# Designing a nanobody against a Streptomyces NIPSNAP domain protein

The target was a NIPSNAP domain-containing protein from an unclassified Streptomyces, and the sequence used may represent just one domain. The site lay mainly along two helical stretches.

Target sequence: MITCHLRYEIDPRQVSAFEEYVTGWIPIVNRLGGTHHGCFLPSEGANDIAYALFSFPSLAAYESYREAIRRDAEARGLWQLSEQTGCIRRFDRTFLRPVTGVTGARATA

Starting nanobody: EVQLVESGGGVVQPGGSLRLSCVASRIDFSRSSMAWYRQTPGNQRDWLATIGARGYTYYADSVKGRFTVSRDNAKNTVYLQMNSLRPEDTALYYCRDNLYGYWGQGTLVTVSS

Predicted starting complex, target first:
């Protein structure tokens, strides 16, 4: 099990567009072999940092997912939304080993 | 116990129009993105269109220009206006919420002469 942590630097004037973008990935991740753990928008503190978390059984499963989304019409629609609105300024992906048996990604699924 | 109920399907000739409705209950509809899909027998469900909570819309290339998704938050309803229908558009049409992935039972659209 591997967890992808996405940290987004967003345009704070485009939080609504980013919310639609990041939530649109939930069904795509889930149908393409992943488990989406949620999206986290700015609340208190910095007004331009957001997060998303999702897991795959392995990095090989994640690579298959990456190939699948290149052909996915719904994913393409989300990329067009992000480009048209400029809601994402930059992002980082980090791949993490989840601790099993505690509340989190697996427990919320 | 989210419920999504599609309606407005029927039989129409090629070139015709239909407007589908999907009424949602037990969901925070004003904050949910809603999508339309269709399915033919023996095939996976194909994504058609999505409307975000704030009204952003995006479409599959196969229906862009012919189909329009809209929403009425006061009625907890999402619509799919289908114009210039073709026999290839014959399918069972579903709505889905993007957060929980709940599906309705679908509404049948048949395009035949």
């Amino acid at each position: 099990m591997i967890t992808c942590h996405l940290r987004y630097e967003i345009d704070p004037r485009q939080v609504s567009a980013f919310e639609e973008y990041v939530t649109g990935w939930i069904p795509i991740v889930n149908r393409l072999g992943g488990t989406h753990h949620g999206c986290f928008l700015p609340s208190e503190g910095a007004n331009d940092i957001a997060y998303a978390l999702f897991s795959f059984p392995s990095l090989a499963a994640y690579e298959s997912y990456r190939e699948a989304i290149r052909r996915d019409a719904e994913a393409r629609g989300l990329w067009q939304l992000s480009e048209q609105t400029g809601c994402i300024r930059r992002f980082d992906r980090t791949f993490l080993r989840p601790v099993t048996g505690v509340t989190g990604a697996r427990a919320t699924a | 116990e989210v419920q999504l109920v599609e309606s407005g399907g029927g039989v129409v000739q090629p070139g015709g129009s239909l407007r589908l409705s999907c009424v949602a209950s037990r969901i925070d509809f004003s904050r949910s993105s809603m999508a339309w899909y269709r399915q033919t027998p023996g095939n996976q469900r194909d994504w058609l269109a999505t409307i975000g909570a704030r009204g952003y819309t995006y479409y599959a290339d196969s229906v862009k220009g012919r189909f329009t998704v809209s929403r009425d938050n006061a009625k907890n309803t999402v619509y799919l206006q289908m114009n210039s229908l073709r026999p290839e558009d014959t399918a069972l049409y579903y709505c889905r919420d993007n957060l929980y992935g709940y599906w309705g039972q679908g509404t049948l659209v048949t395009v035949s002469s």

One stretch carried the target's acidic Glu19 and Glu20, followed by Thr23 and Pro27; the other ran from Ala73 to Thr85. Residues are numbered sequentially along each chain, without an antibody numbering scheme. Every structure and outcome here came from computation, and none was measured.

In the starting model, the binder's CDR2 loop lay across both stretches, CDR3 reached the target's Pro27, and framework residues met its Ala73 and Glu74. Each design was made from the running best, initially this nanobody, and compared with it.

1. The first design, Y56F with R96T, was predicted to be tolerated, leaving the running best unchanged. The binder's Phe56 lay against the target's Ser16, Ala17, Glu20 and Leu81 just as tyrosine had, suggesting that the hydroxyl was dispensable. Position 96 in CDR3 let go of target Pro27, while framework Asp61 gained a salt bridge to target Arg76.

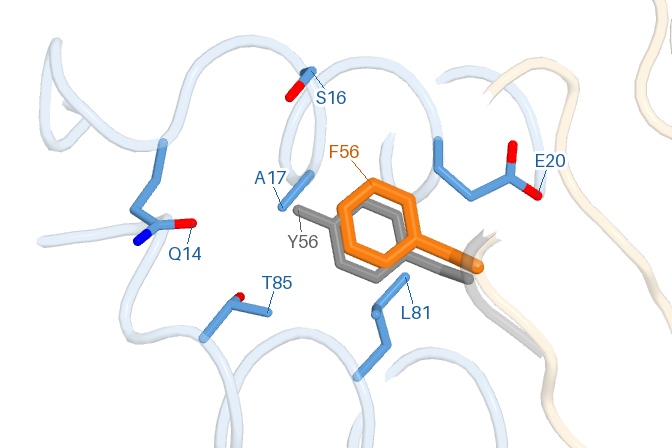
Y56F is shown with the old side chain in gray, the new one in orange, and target residues including Ser16, Glu20 and Leu81 in blue. Here and below, any dashes link polar atoms that lie close in one sampled model; only those that persist from model to model count as bonds in the text.

2. A53N with Y58S was strongly disfavored by the calculation. In CDR2, Tyr58 had covered the target's Gly77, Leu78 and Leu81, whereas serine only grazed Gly77. Binder residue 53 kept its backbone hydrogen bond to target Glu20, but the nanobody shifted, and its Tyr56 left target Ala17 and Glu20. Glycine leaves room on a helix for a ring to lie flat, and serine was probably too small to fill it.

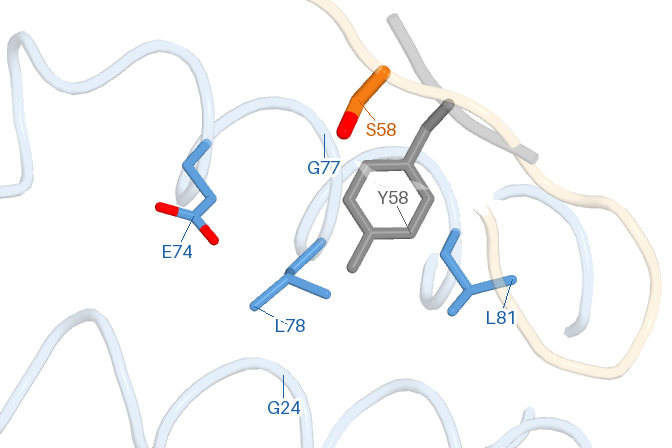
Y58S is shown beside target Gly77, Leu78 and Leu81.

3. R54D with Y58R underperformed badly in silico. The nanobody could not be placed reliably, so its new contacts were unknown. The binder's Arg54 had rested against target Ser16 and Glu20, where aspartate might be repelled, and Y58R brought a charge to a largely nonpolar patch.

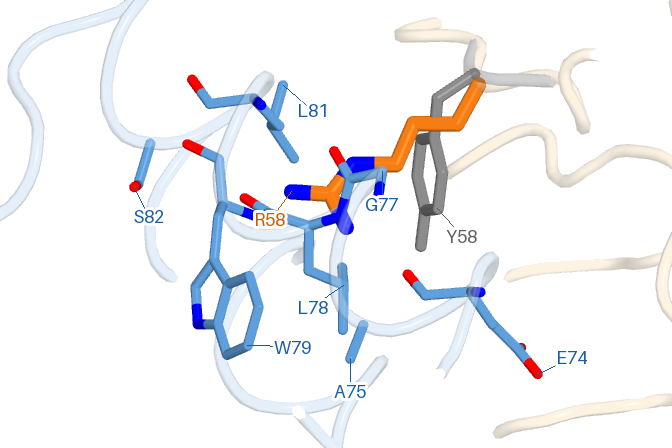
Y58R is laid onto the earlier design's pose, near target Gly77, Leu78 and Leu81.

4. The design carrying S33V and Y58P was predicted to bind far more weakly. No dependable arrangement emerged. Ser33 in CDR1 had only brushed target Glu20 and Thr23, so the likelier cause was proline, which removed the binder's aromatic ring and may have strained its backbone.

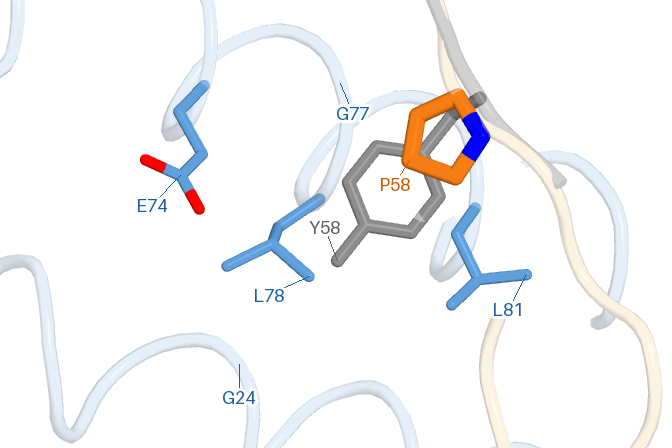
Y58P is overlaid on the earlier pose, with target Gly77, Leu78 and Leu81.

5. R54K with R96L was favored by the calculation and became the running best. The binder's Lys54 kept the backbone hydrogen bond to target Glu20 and added a salt bridge to Glu19, a plausible source of the gain. Its Leu96 lost the contact arginine had made with target Pro27. The bridge from binder Asp61 to target Arg76 also formed, though it had done so in designs 1 and 2 without an improvement.

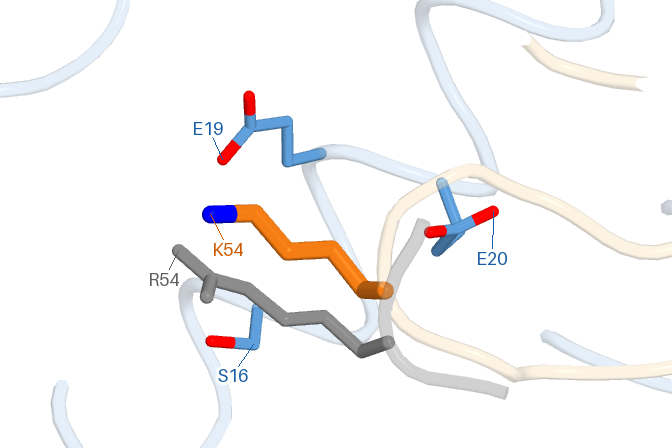
R54K is shown with target Ser16, Glu19 and Glu20.

6. Combining K54P and Y58Q was predicted to be very damaging. The model gave no trustworthy placement. Proline could not preserve the salt bridge to target Glu19, and glutamine offered no ring for the patch around target Gly77; either loss could have mattered.

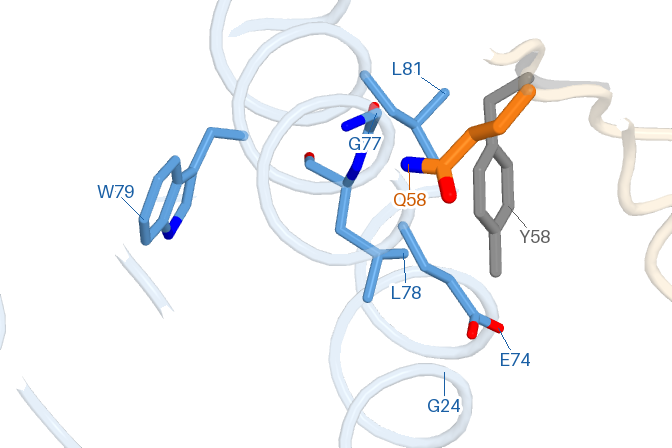
Y58Q is superimposed on the earlier pose, beside target Gly77, Leu78 and Leu81.

7. K54Y with L99F underperformed in silico. The binder's Tyr54 lay against target Ser16, Glu19 and Glu20, but a hydrogen bond replaced the salt bridge to Glu19, perhaps a poorer match for this acidic surface. Phe99 in CDR3 merely skimmed target Thr23 and Ile26, adding little to leucine's faint contact.

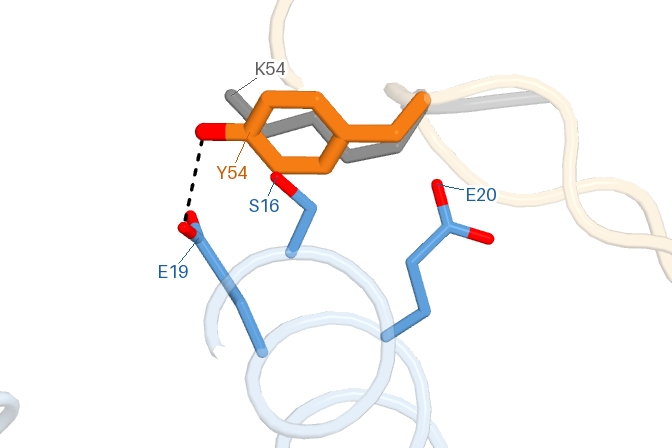
K54Y appears beside target Ser16, Glu19 and Glu20.

8. The CDR3 pair N98S and L99I was disfavored by the calculation. The binder's Ser98 settled against target Pro27, where asparagine had lightly touched Pro27 and Glu74, and its residue 99 still only grazed target Ile26. These contacts did not explain the decline.

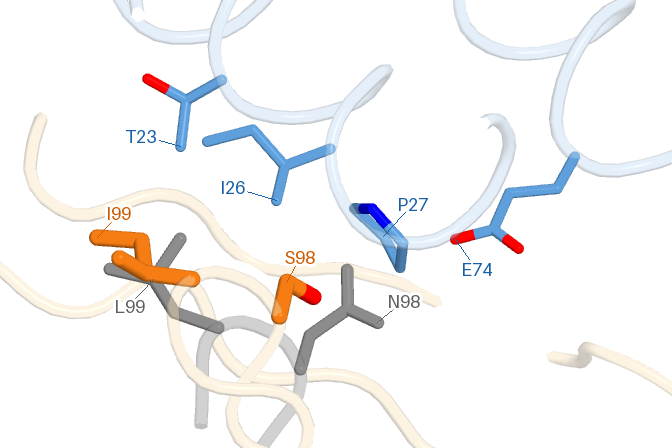
N98S and L99I are shown with target Thr23, Ile26, Pro27 and Glu74.

9. With L96R and L99N, the nanobody was predicted to bind more tightly, and both edits were carried forward. The binder's restored Arg96 met target Pro27 again, despite sitting near a like charge, while its Asn99 stayed at the fringe. Binder Tyr58 gained packing and a hydrogen bond with target Glu20. Together, these gains may have outweighed the loss of the bridge from binder Lys54 to target Glu19.

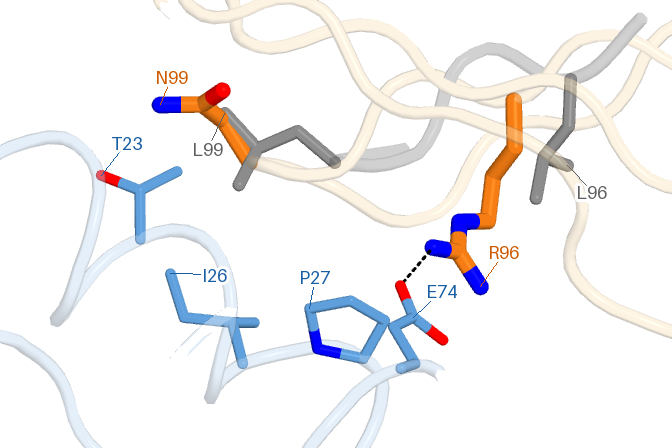
L96R and L99N appear with target Thr23, Ile26, Pro27 and Glu74.

10. Y58K with N98D was heavily disfavored by the calculation. No reliable complex was found. Lysine presumably could not replace the ring's broad contact with target Gly77, Leu78 and Leu81, although the new charge at binder position 98, previously against target Pro27, may also have hurt.

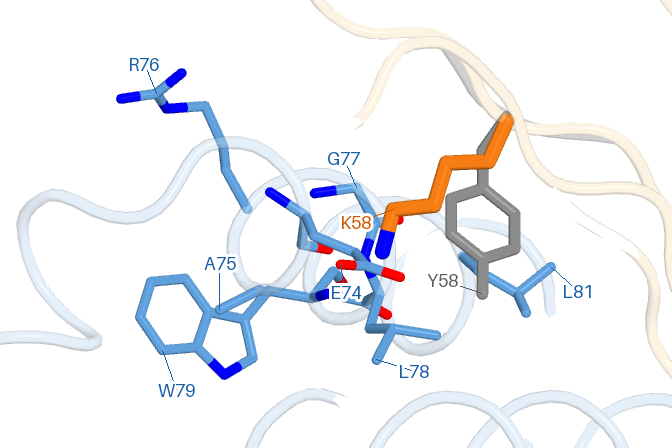
Y58K is laid onto the earlier pose, near target Gly77, Leu78 and Leu81.

11. S33N with Y56N was predicted to bind much more weakly. The binder's Asn33 hydrogen-bonded to the backbone of target Glu20, a residue serine had also bonded. Binder Asn56 reached target Glu20 and Leu81 but gave up Ser16 and Ala17. The nanobody moved and its Tyr58 lost the hydrogen bond to Glu20, suggesting that the ring at 56 had helped seat the loop.

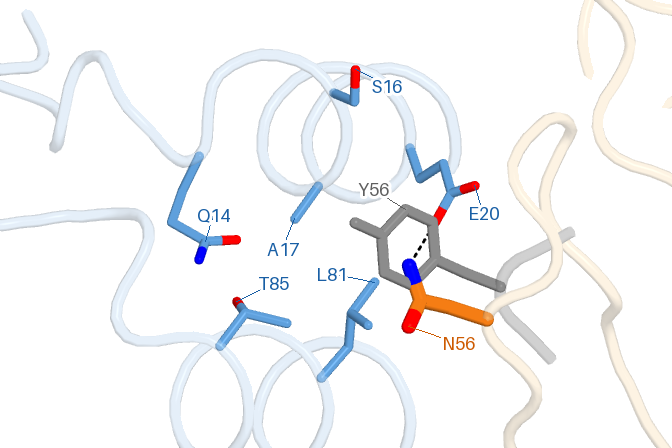
Y56N is shown among target Ser16, Ala17, Glu20 and Leu81.

12. R96Y with G101D underperformed by a wide margin in silico. The binder's Tyr96 contacted target Pro27 as arginine had, and its position 101 made no lasting contact before or after. The contacts left so large a drop unexplained.

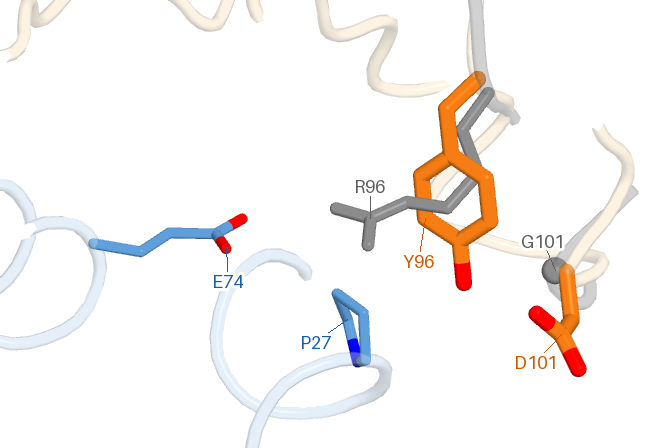
R96Y and G101D are shown with target Pro27 and Glu74.

13. S33F with G101Q was predicted to be advantageous and became the running best. The binder's Phe33 exchanged serine's hydrogen bond to target Glu20 for packing against Glu20 and Thr23, while its Gln101 had no stable partner on the target. Binder Ala53 regained its backbone bond to Glu20, and Lys54 its bridge to Glu19, although binder Tyr37 and Tyr58 lost hydrogen bonds to target Glu74 and Glu20, respectively. The new ring may have improved the fit against the helix, but neither edit was tested alone.

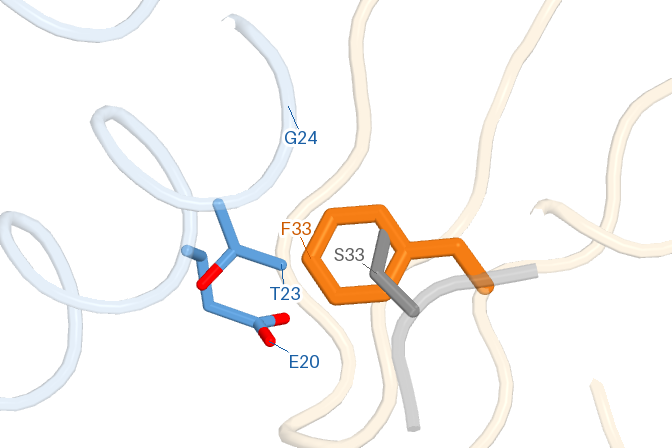
S33F is shown beside target Glu20, Thr23 and Gly24.

14. Y58W with Y59H was predicted to be tolerated, with no clear gain, and was not kept. Tryptophan covered target Gly77, Leu78 and Leu81 as tyrosine had, consistent with a preference for a large aromatic side chain. Binder position 59 remained in only glancing contact with target Gly77 and Gln80.

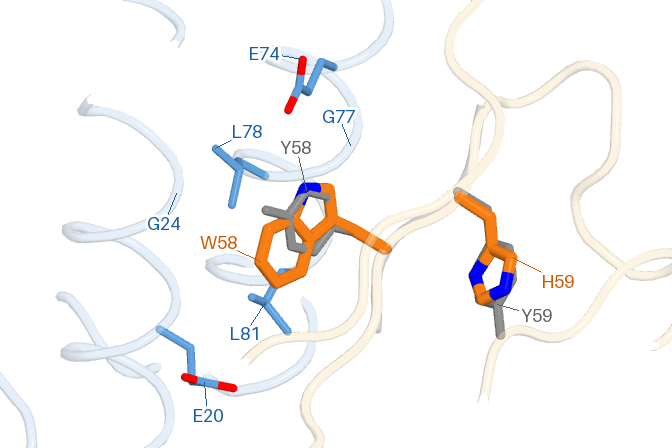
Y58W and Y59H appear with target Gly77, Leu78 and Leu81.

15. K54R with N98T was strongly disfavored by the calculation. The binder's Arg54 kept the bonds to target Glu19 and Glu20 but lost contact with Ser16, and its Thr98 brushed target Pro27 as asparagine had. Such small differences did not account for the size of the decline.

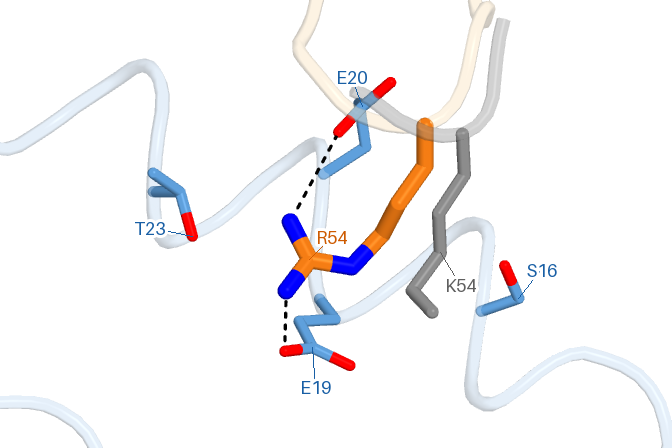
K54R is shown with target Ser16, Glu19, Glu20 and Thr23.

16. Together, A53S and K54S were predicted to be highly damaging. The binder's Ser53 added a hydrogen bond to target Glu20, but its Ser54 no longer reached Ser16 or Glu19. Backbone bonds from binder Gly55 and Tyr56 to Glu20 disappeared, as did the bond from framework Lys64 to target Gln80. Recovering the bond between binder Tyr37 and target Glu74 apparently could not compensate.

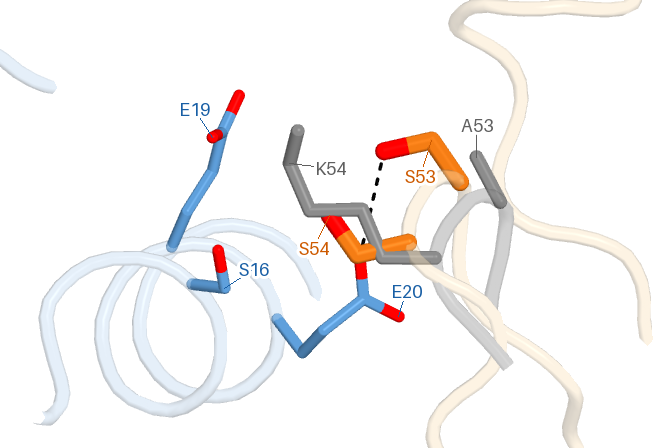
A53S and K54S are shown beside target Ser16, Glu19 and Glu20.

17. A53N with Y58F was predicted to bind more weakly. The binder's Asn53 retained the backbone bond to target Glu20, while its Phe58 covered target Gly77 and Leu78 but lost Leu81. The smaller footprint may have been responsible, though an effect of the asparagine could not be excluded.

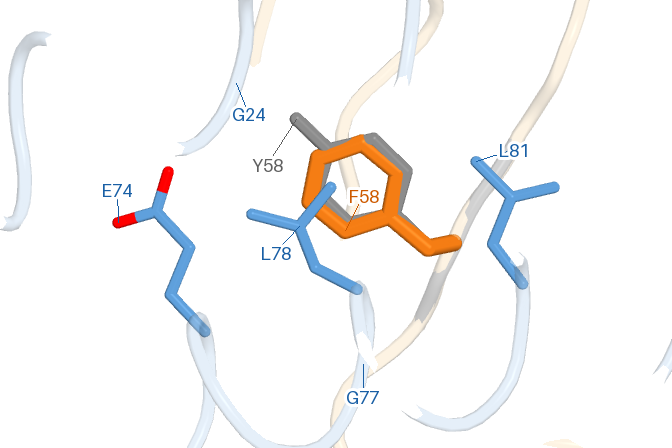
Y58F appears beside target Gly77, Leu78 and Leu81.

The best overall was design 13, which far outperformed the starting nanobody in silico and had a confidently predicted interface. It carried S33F, R54K, L99N and G101Q, with position 96 back at its original arginine.

Final nanobody: EVQLVESGGGVVQPGGSLRLSCVASRIDFSRSFMAWYRQTPGNQRDWLATIGAKGYTYYADSVKGRFTVSRDNAKNTVYLQMNSLRPEDTALYYCRDNNYQYWGQGTLVTVSS

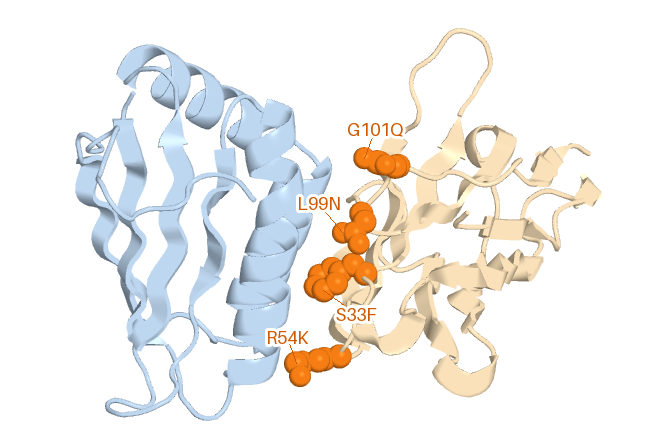
The whole final complex is shown with the target in pale blue, the binder in pale orange, and side chains that differ from the start as orange spheres.

The predictions favored an interface carried by CDR2: tyrosine or tryptophan at 58 over the target's Gly77, Leu78 and Leu81, an aromatic ring at 56 spanning both helical stretches, and lysine at 54 beside target Glu19. The backbone of binder residues 53 to 56 held target Glu20, with binder Phe33 alongside. Framework Trp47, Asp61 and Lys64 supported the second stretch, and Tyr100 in CDR3 met target Pro27.

The calculations argued against nonaromatic residues at binder position 58, losing the ring at 56, and replacing the binder's Lys54, Ala53 or Asn98. Because the edits came in pairs, each of these preferences remained an inference.